# Reading an antibody interface on TsaE, one substitution at a time

The surface covered by the binder is a mixed patch. Loop residues Glu57 to Ile66 run through its middle, and strand residues Met67 to Pro69 continue from them. Arg87 and Leu88 lie beside a helix that offers Glu93, Arg96 and Leu97. Greasy side chains (Phe64, Ile66, Leu97) therefore sit close to charged ones (Lys68, Arg87, Glu93, Arg96) and to exposed loop backbone.

The target is the tRNA threonylcarbamoyladenosine biosynthesis protein TsaE from Patescibacteria group, possibly one domain of it. The binder is an antibody Fv. Structures and binding outcomes alike are computed predictions drawn from modelled interfaces, not measurements.

Binder residues carry the prefix H: (heavy) or L: (light); target residues carry none. Numbering is sequential along each chain, not an antibody scheme. "The template" is the best design so far, and each new design is compared with it.

Target sequence: MKKILNSPIETEEFGWEFAQTLKTRQDTATIVALEGNLGSGKTTFVQAVAKALGVKEHLTSPTFVIMKPYELHDQLFKRLIHVDAYRLKHGEELTRLAWPRYANDPGNIIFIEWPEHVADILPADAKKIALTFIDEHTRGIEL

Starting design: VH: QVQLVQSGAEVKKPGSSVKVSCKASGGTSDNYAFSWVRQAPGQGLEWMGGILVVLDIKNYAQKFQGRVTITADESTSTAYMELSSLRSEDTAVYYCARNKEFENYFAFWGQGTLVTVSS VL: DIQMTQSPSSLSASVGDRVTITCRASQSIDGDLNWYQQKPGKAPKLLIYAASNLYSGVPSRFSGSGSGTDFTLTISSLQPEDFATYYCQQHKRLPLTFGQGTKVEIK

This is the structural model for those sequences.
């Protein structure tokens, strides 16, 4: 599916719609791999989904700390994990950040920016979302 | 509660190096980042660089690239900052700061170390 | 690097006044902004994180707002202990950068 998001409101609406499509897995976390260059709206999309899942605080880029969990209440998932793999070179580095604990918990939904840097540890059936910069107010999103 | 204790004040000559230590106590170091922030007399705060300890990933502000080295010793819960080729404008208070685990803010700060560079 | 510019560089106000300090980023940082307070001779102290979240133990007279490039720290009713220098700091991208500071003096 391809869609054009022409405003922050459309991004929030799409984030809510995407959240409604999510289902837990039997034994492992739900993993969403976000592809796209800097400025393509990856973090903004995670913010929109997090808002739909009831995260009250403004979700911020993990940046220096690489990984940030958010506790969820009264939701399909127990926890949202936001990962920024930009500075990583291998999936082994995520293992040292306790990735297996998060990835093997079906209560978790995990969003990974720059998934290509850790592709070696991502499951083949991870959900892939590609975002593209179109202009200052407009982004493309492809599922 | 995490506490950060830094090494004592130093007086250095131009051209020399200084190594400041920052020992953490009262917590764990998993997924922690140490940063070094300096403040010259009457001036603002300036981030020099930091280290994500568990991965040994280091980043430096470009102004200090080539002169600063940041390291950590996980066994002693101690971070270090070494600044070489000192000049008078390096006279400052040097703070270590630490993120609360998983957070992108400096919740914990050392007491500061005055480094005076004088001829 | 992302440059952070604070306004004003200093101000004087009376106890009870509403004080507003602004911080502008040279490019969008979304909500990746922290505010610190520093008193003379002391290390900085976190006040606000993620643009608007009050850190634990910080008095409710402090608040933060903004997103994108323009941010504001507000002290709703200035107290004598609020005499300090205030710094904004972005964490959208490395290197981490601070604003130049705003000194608040109490008349």
């Amino acid at each position: 599916m391809k869609k054009i998001l022409n405003s922050p409101i459309e991004t929030e609406e799409f984030g809510w719609e995407f959240a409604q499509t999510l289902k837990t897995r039997q034994d492992t976390a739900t993993i969403v791999a976000l592809e796209g260059n800097l400025g393509s709206g990856k973090t903004t999309f995670v913010q929109a989904v997090a808002k739909a899942l009831g995260v009250k605080e403004h979700l911020t880029s993990p940046t220096f700390v690489i990984m940030k969990p958010y506790e969820l209440h009264d939701q399909l998932f127990k926890r949202l994990i936001h990962v920024d793999a930009y500075r990583l070179k291998h999936g082994e580095e995520l293992t040292r950040l306790a990735w297996p604990r998060y990835a093997n918990d079906p209560g978790n939904i995990i969003f990974i920016e720059w998934p290509e840097h850790v592709a070696d540890i991502l499951p083949a059936d991870a959900k892939k979302i590609a975002l593209t910069f179109i202009d200052e107010h407009t982004r493309g999103i492809e599922l | 509660q995490v506490q950060l204790v830094q090494s004592g004040a130093e007086v250095k000559k131009p051209g020399s190096s200084v190594k400041v230590s920052c020992k953490a106590s009262g917590g764990t170091s998993d997924n922690y980042a140490f940063s070094w922030v300096r403040q010259a007399p009457g001036q603002g705060l300036e981030w020099m660089g930091g280290i994500l300890v568990v991965l040994d990933i280091k980043n430096y502000a470009q102004k200090f690239q080539g002169r600063v080295t940041i390291t950590a010793d996980e066994s002693t819960s101690t971070a270090y900052m070494e600044l070489s080729s000192l000049r008078s404008e390096d006279t400052a208070v040097y703070y270590c700061a630490r993120n609360k685990e998983f957070e992108n803010y400096f919740a914990f700060w050392g007491q500061g170390t005055l480094v005076t560079v004088s001829s | 690097d992302i440059q952070m510019t604070q306004s004003p560089s200093s101000l004087s106000a009376s106890v009870g006044d509403r004080v507003t300090i602004t911080c502008r980023a040279s490019q969008s940082i979304d909500g990746d902004l922290n505010w610190y307070q520093q008193k003379p001779g002391k290390a900085p102290k976190l006040l606000i994180y993620a643009a608007s979240n009050l850190y634990s133990g910080v008095p409710s007279r402090f608040s933060g707002s903004g997103s994108g490039t323009d941010f504001t720290l507000t002290i709703s009713s200035l107290q004598p202990e609020d005499f300090a220098t205030y710094y904004c700091q972005q964490h959208k991208r490395l290197p981490l950068t601070f604003g130049q500071g705003t000194k608040v003096e109490i008349k």

In the starting design, H:Glu103 forms a salt bridge with Lys68, while L:Asp32, L:His91 and L:Lys92 hold the loop from Thr60 to Thr63.

## 1. Heavy positions 33 and 51

H:Ala33, in the first heavy loop, rests on Phe64; H:Ile51 only grazes that ring. Does the variant with H:alanine 33 to arginine and H:isoleucine 51 to leucine bind the target less well than the template?

Yes, it is predicted to bind less well, and the template stays. Arg33 still lies against Phe64, but Leu51 has no steady contact. Elsewhere, hydrogen bonds from H:Asn59 to Arg87, H:Asn104 to the Pro62 backbone and L:Asp32 to the Ser61 backbone disappear. A charged side chain is probably a poor match for the greasy ring, though the pair is not separated.

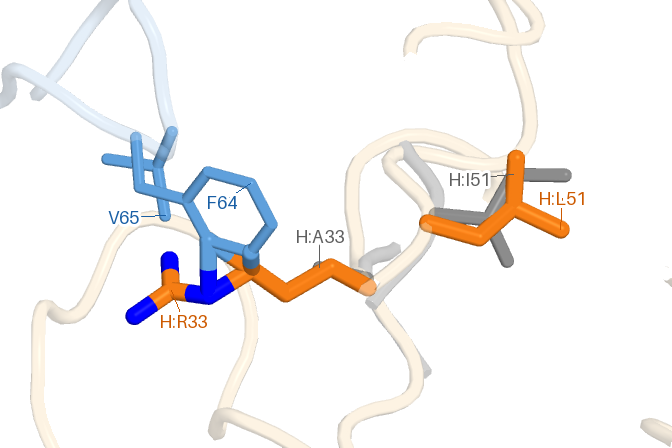
H:alanine 33 to arginine and H:isoleucine 51 to leucine near Phe64 and Val65, with old side chains gray, new ones orange and target residues blue. Here and below, any dashes link polar atoms that lie close in one sampled model; some don't hold up in repeat predictions, and the text doesn't count them.

## 2. Heavy positions 31 and 33

H:Asn31 contacts Leu97, and H:Ala33 contacts Phe64. Does the variant with H:asparagine 31 to glutamate and H:alanine 33 to serine lose affinity for the target?

Yes, affinity is predicted to drop, so the template is unchanged. Neither new side chain is placed reliably by the model, so its contacts cannot be compared with the old ones. A plausible reason is that both substitutions put more polar groups beside nonpolar side chains, but the effect of each remains unknown.

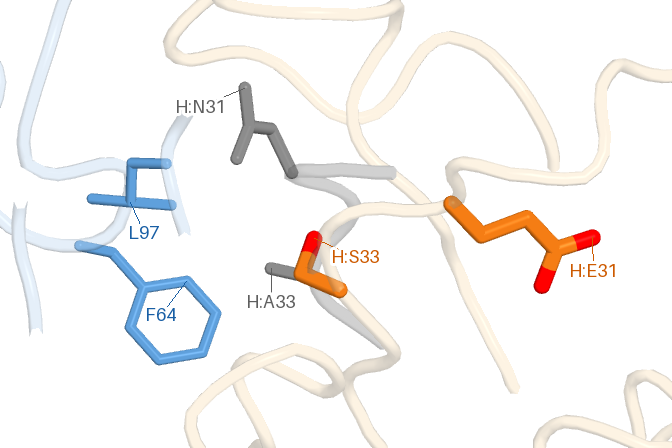
H:asparagine 31 to glutamate and H:alanine 33 to serine, laid onto the earlier design's pose, near Phe64 and Leu97.

## 3. Heavy positions 55 and 57

In the second heavy loop, H:Leu55 covers Glu93, Arg96 and Leu97, while H:Ile57 makes only marginal contact around Arg87. Would you keep the variant with H:leucine 55 to isoleucine and H:isoleucine 57 to glutamine, or drop it?

Keep it; predicted binding improves, and it becomes the template. Ile55 retains all three contacts and adds a hydrogen bond from its own backbone to Arg96. Gln57 hydrogen-bonds to the Arg87 backbone, a link isoleucine's nonpolar side chain cannot make, which may help. H:Val54 now reaches Leu97, and H:Asn99 moves from Val65 to Phe64. The two substitutions share the credit.

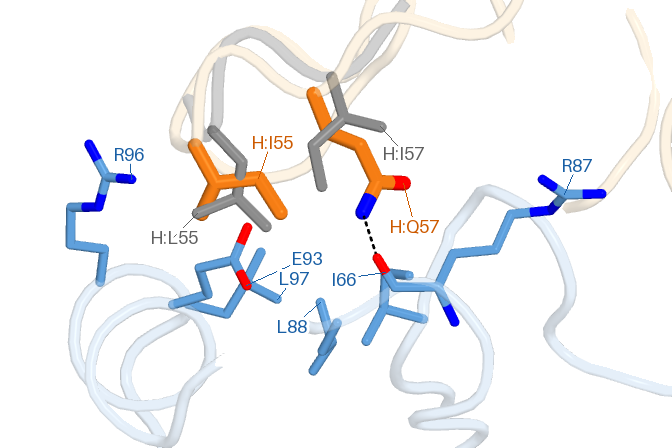
H:leucine 55 to isoleucine and H:isoleucine 57 to glutamine, with Ile66, Arg87, Leu88, Glu93, Arg96 and Leu97.

## 4. Heavy position 104

H:Asn104, in the third heavy loop, sits against Pro62 and hydrogen-bonds to its backbone. I'd be grateful to know whether the variant with H:asparagine 104 to aspartate loses or gains affinity relative to the template.

It loses affinity, by prediction, and the template stands. Asp104 only skims the loop, giving up both the hydrogen bond and the packing on Pro62. H:Asn59 also lets go of Arg87. A new salt bridge between H:Asp30 and Arg101 does not make up for this. The two side chains are similar in size, so the added negative charge is the likely problem.

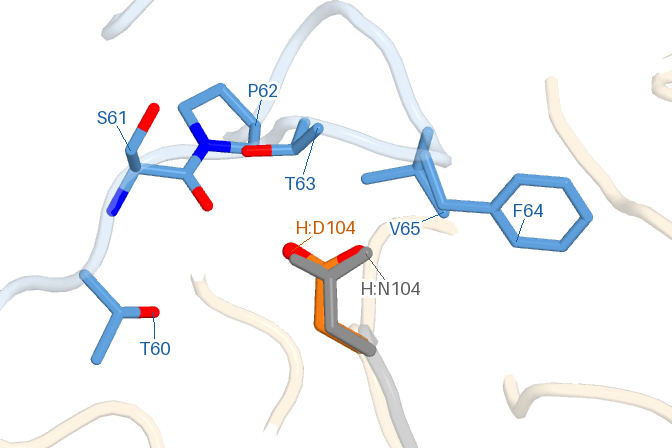
H:asparagine 104 to aspartate beside the target loop from Thr60 to Val65.

## 5. Light positions 50 and 94

L:Ala50 just brushes His58 and Thr60; L:Leu94 packs against Thr63 and Arg87. Assess whether L:alanine 50 to asparagine together with L:leucine 94 to tryptophan damages binding to the target.

It does; binding is expected to suffer, and the template remains. Asn50 gains contact with Thr60, and Trp94 covers Phe64 and Arg87 but leaves Thr63. Hydrogen bonds vanish from H:Ile55 to Arg96, H:Asn104 to Pro62 and L:Asp32 to Ser61. The bulk of tryptophan may disturb the neighbouring contacts, though asparagine could share the blame.

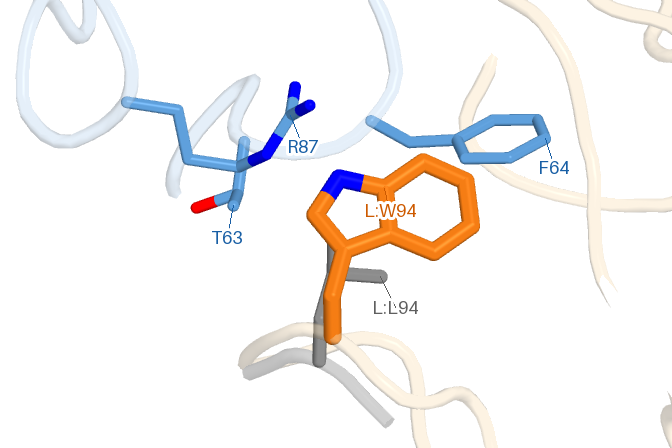
L:leucine 94 to tryptophan, with Thr63, Phe64 and Arg87.

## 6. Heavy position 104 again

The template still has H:Asn104 on Pro62. Does H:asparagine 104 to tyrosine undermine what the template already does well against the target?

Yes, it undermines it, with a large predicted loss, and is not carried forward. Tyr104 touches Pro62, Val65 and Lys68 and hydrogen-bonds to the Thr60 backbone, so the residue itself is well occupied. The cost appears around it: L:Asp32 loses Ser61, and H:Glu103 ends up near Glu57, where like charges repel. Tyrosine is probably too large here.

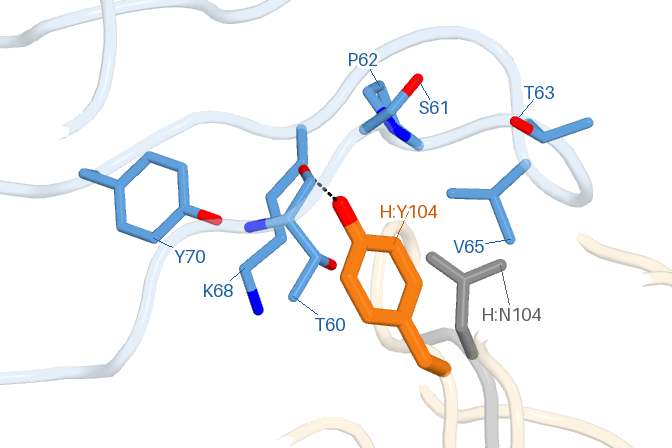
H:asparagine 104 to tyrosine, with Thr60, Ser61, Pro62, Thr63, Val65, Lys68 and Tyr70.

## 7. Heavy positions 57 and 102

H:Gln57 holds the Arg87 backbone, and H:Phe102, in the third heavy loop, lies on Pro69. Does the variant with H:glutamine 57 to tyrosine and H:phenylalanine 102 to tryptophan bind the target less well than the template?

Yes, much less well in the model, so the template is kept. Tyr57 packs on Ile66 and Arg87 but gives up the hydrogen bond. Trp102 spreads over Met67, Lys68 and Pro69. Meanwhile H:Asn99 and L:Leu96 both leave Phe64. The added bulk may push the loops out of place, but the pair does not show which substitution matters more.

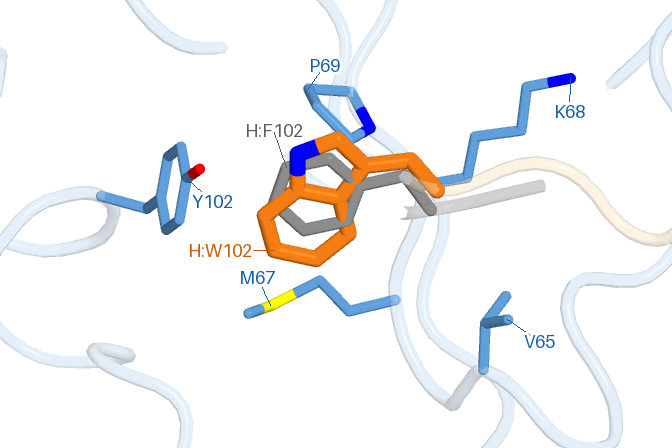
H:phenylalanine 102 to tryptophan, with Val65, Met67, Lys68, Pro69 and Tyr102 of the target.

## 8. Heavy position 102 and light position 31

H:Phe102 rests on Pro69. L:Gly31, in the first light loop, has no side chain and merely grazes Thr60. Does the variant with H:phenylalanine 102 to asparagine and L:glycine 31 to tyrosine lose affinity for the target?

No, it is predicted to gain affinity, and it becomes the template. Asn102 keeps contact with Pro69 despite being smaller and polar. Tyr31 packs on His58, and H:Asn31 regains Leu97. The new aromatic surface facing His58 is a likely contributor, but the two substitutions arrive together.

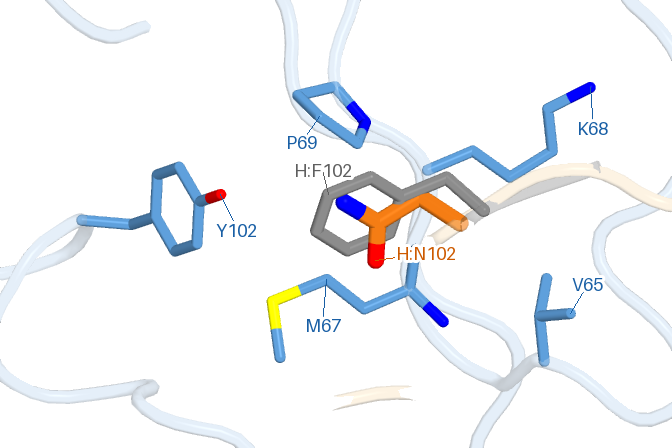
H:phenylalanine 102 to asparagine, with Val65, Met67, Lys68, Pro69 and Tyr102 of the target.

## 9. The same two positions

H:Asn102 now touches Pro69 and L:Tyr31 covers His58. Would you keep the variant with H:asparagine 102 to aspartate and L:tyrosine 31 to glycine, or drop it?

Drop it; predicted binding suffers badly, and the template stays. Asp102 still meets Pro69, whereas Gly31 only skims His58 and Thr60. A new hydrogen bond from the L:Lys92 backbone to Thr63 does not rescue the design. Losing the tyrosine ring probably hurts, but the new negative charge at 102 cannot be excluded.

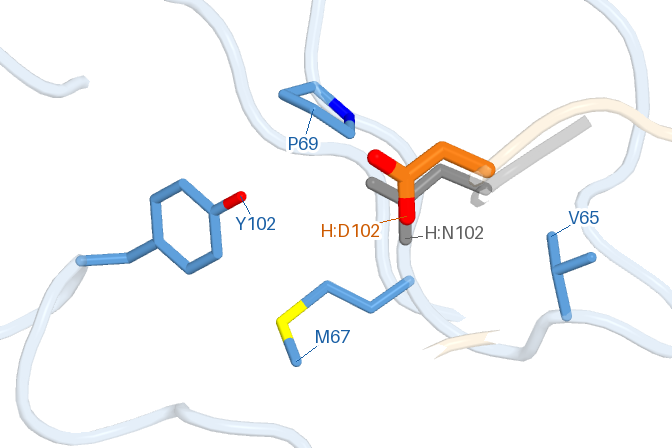
H:asparagine 102 to aspartate, with Val65, Met67, Pro69 and Tyr102 of the target.

## 10. Heavy positions 99 and 106

H:Asn99 contacts Phe64, and H:Phe106 barely reaches the same ring. I'd be glad to learn whether the variant with H:asparagine 99 to methionine and H:phenylalanine 106 to tryptophan loses or gains affinity relative to the template.

It loses affinity, the model suggests, and the template holds. Met99 remains on Phe64, but Trp106 finds no steady partner. H:Asn102 picks up hydrogen bonds to Met67 and Lys68, yet H:Val54 leaves Leu97 and H:Asn104 loses Pro62 entirely. Larger side chains near the loop's base may shift it; neither is tested alone.

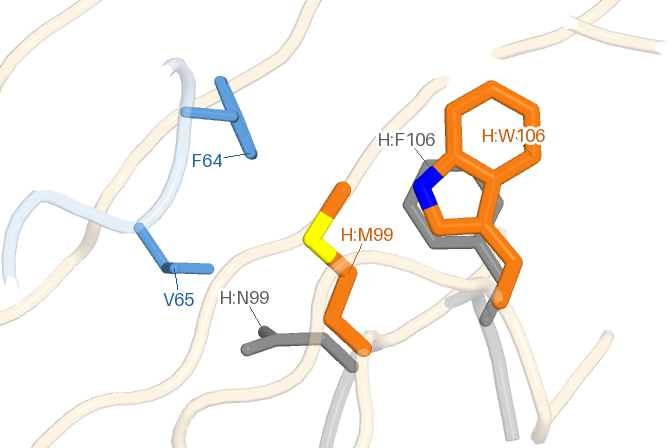
H:asparagine 99 to methionine and H:phenylalanine 106 to tryptophan, with Phe64 and Val65.

## 11. Heavy position 104 and light position 31

H:Asn104 packs on Pro62 and hydrogen-bonds to its backbone and to Lys68; L:Tyr31 covers His58. Assess whether H:asparagine 104 to glutamine together with L:tyrosine 31 to lysine damages binding to the target.

It does; binding is predicted to weaken, and the template is retained. Gln104 still packs on Pro62, but its hydrogen bond moves to the Phe64 backbone and the one to Lys68 is gone. Lys31 stays on His58 without an aromatic ring. H:Asn31 also leaves Leu97. Glutamine's extra length may explain the shifted bond, though lysine could contribute to the loss.

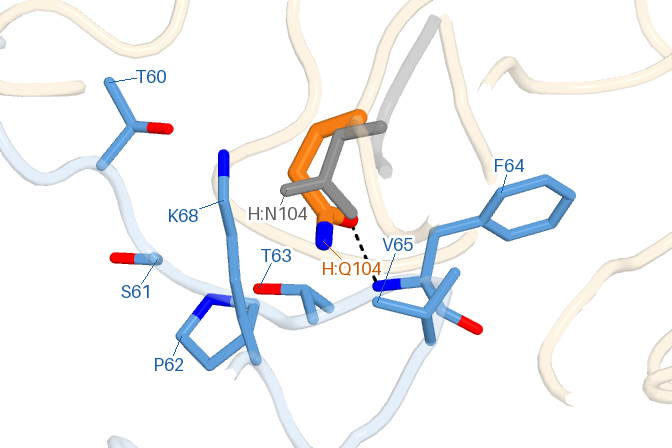
H:asparagine 104 to glutamine, with the target residues from Thr60 to Val65 and Lys68.

## 12. Heavy position 33 again

H:Ala33 makes a small contact with Phe64. Does H:alanine 33 to tyrosine undermine what the template already does well against the target?

No, it builds on it: predicted binding improves, and this design becomes the template. Tyr33 stays on Phe64, now with an aromatic ring of its own. The L:Lys92 backbone hydrogen-bonds to Thr63, and L:Leu94 reaches Phe64, while H:Asn31 loses a hydrogen bond to the Val65 backbone. Ring against ring is the likely gain, and here a single substitution earns the credit.

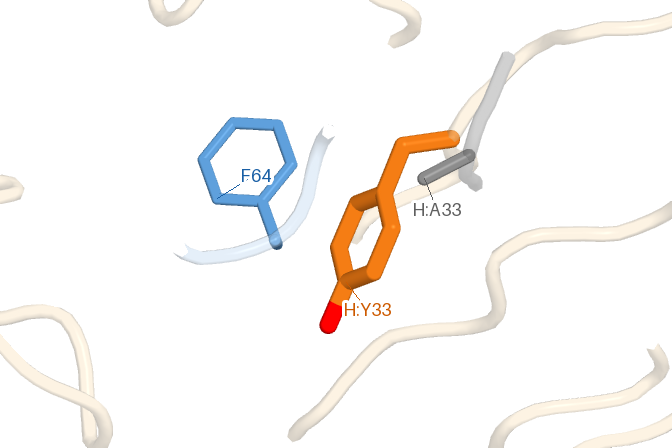
H:alanine 33 to tyrosine, with Phe64.

## 13. Heavy positions 54 and 102

H:Val54 packs on Leu97, and H:Asn102 on Pro69. Does the variant with H:valine 54 to isoleucine and H:asparagine 102 to phenylalanine bind the target less well than the template?

No, just about as well, by prediction; the template is not replaced. Ile54 keeps Leu97 and adds a backbone hydrogen bond to Arg96. Phe102 keeps Pro69. Similar contacts fit the level result, although two small opposite effects could also cancel.

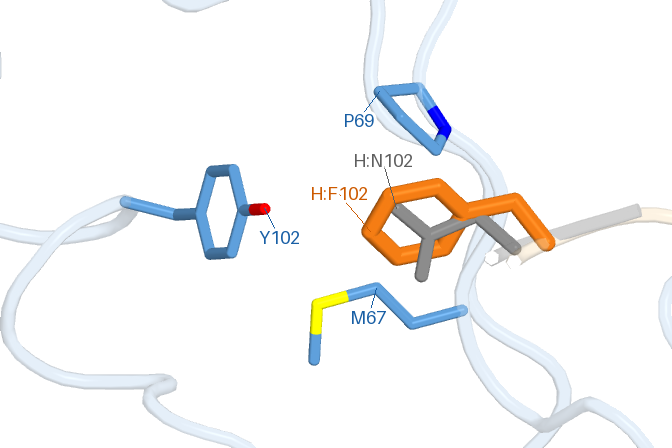
H:asparagine 102 to phenylalanine, with Met67, Pro69 and Tyr102 of the target.

## 14. Heavy position 55 and light position 32

H:Ile55 covers Glu93, Arg96 and Leu97. L:Asp32 packs on Thr60 and Ser61 and hydrogen-bonds to both the backbone and side chain of Ser61. Does the variant with H:isoleucine 55 to leucine and L:aspartate 32 to glutamate lose affinity for the target?

Yes, some affinity is predicted to be lost, and the template stays. Leu55 keeps all three contacts. Glu32 keeps the Ser61 backbone but loses its side chain, and the light chain's hold on Thr63 loosens. Glutamate's extra length probably fits less well, though leucine's part is unresolved.

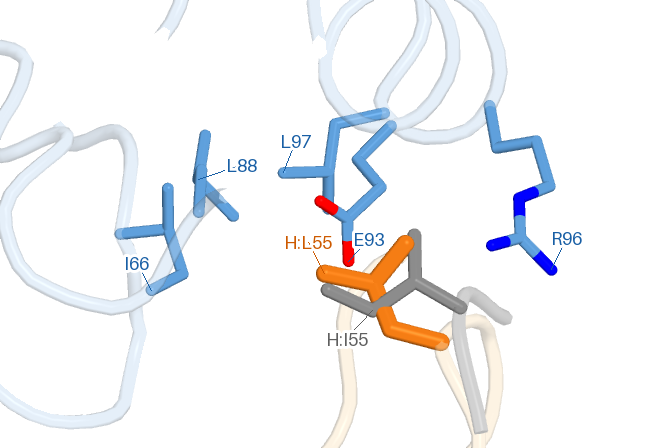
H:isoleucine 55 to leucine, with Ile66, Leu88, Glu93, Arg96 and Leu97.

## 15. Light position 53

L:Asn53, in the second light loop, hardly meets Glu57. Would you keep the variant with L:asparagine 53 to lysine or drop it?

Either way; predicted binding hardly shifts, and the template remains. Opposite charges might be expected to attract, yet Lys53 makes no steady contact with Glu57. H:Asn99 gains Phe64 as L:Leu94 loses it. The position appears to lie at the edge of the interface.

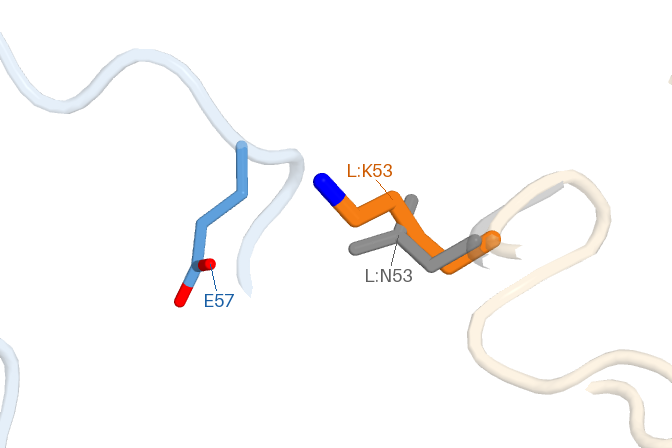
L:asparagine 53 to lysine, with Glu57.

## 16. Light positions 94 and 96

L:Leu94 touches Thr63, Phe64 and Arg87; L:Leu96 packs on Phe64. Please tell me whether the variant with L:leucine 94 to glycine and L:leucine 96 to methionine loses or gains affinity relative to the template.

Neither, as far as the model can tell, and the template is kept. Gly94 only grazes Phe64 and Arg87, while Met96 stays on Phe64. H:Asn104 loses its hydrogen bonds, but H:Trp47 reaches Phe64 and H:Leu52 reaches Val65. These gains may offset the losses.

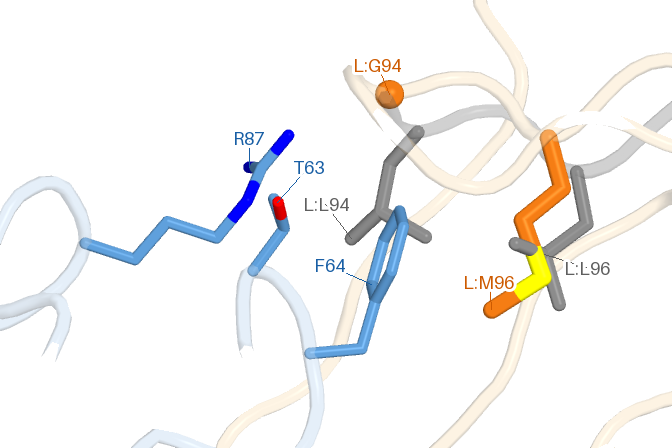
L:leucine 94 to glycine and L:leucine 96 to methionine, with Thr63, Phe64 and Arg87.

## The design that stands at the end

The best design overall is the one with H:Tyr33. It differs from the start by H:Tyr33, H:Ile55, H:Gln57, H:Asn102 and L:Tyr31, and its predicted binding is far better.

Final design: VH: QVQLVQSGAEVKKPGSSVKVSCKASGGTSDNYYFSWVRQAPGQGLEWMGGILVVIDQKNYAQKFQGRVTITADESTSTAYMELSSLRSEDTAVYYCARNKENENYFAFWGQGTLVTVSS VL: DIQMTQSPSSLSASVGDRVTITCRASQSIDYDLNWYQQKPGKAPKLLIYAASNLYSGVPSRFSGSGSGTDFTLTISSLQPEDFATYYCQQHKRLPLTFGQGTKVEIK

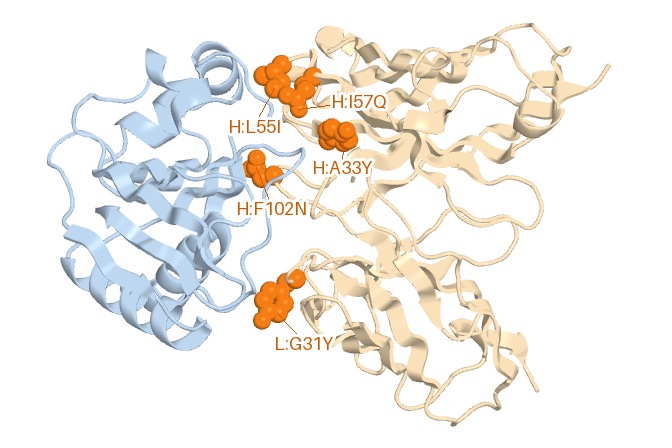
The whole final complex, with the target pale blue, the binder pale orange and the side chains that differ from the start shown as orange spheres.

## What this target wants from a binder

The predictions favor an aromatic side chain at H:33, where tyrosine meets Phe64; arginine and serine fare worse there, each in a pair. Around the helix, they favor aliphatic residues at H:54 and H:55 against Leu97 and its neighbours, and glutamine at H:57 for the Arg87 backbone.

On the central loop, asparagine at H:104 is the clearest requirement: aspartate and tyrosine each fail alone, and glutamine fails in a pair. L:Asp32 suits Ser61, and tyrosine at L:31 suits His58, although every test of these two is paired. H:Glu103 with Lys68, L:His91 and L:Lys92 remain in place throughout, so their value is inferred from contacts alone.

Some positions look forgiving. H:102 accepts asparagine or phenylalanine on Pro69, while tryptophan and aspartate appear only in pairs that do much worse. L:53 tolerates lysine, and L:94 and L:96 tolerate smaller or more flexible side chains together.

What to avoid, on these predictions, is charge or excess bulk at H:104, and charge facing Phe64. More contact at one residue is no guarantee: tyrosine at H:104 gains neighbours while the surrounding interface loses its grip.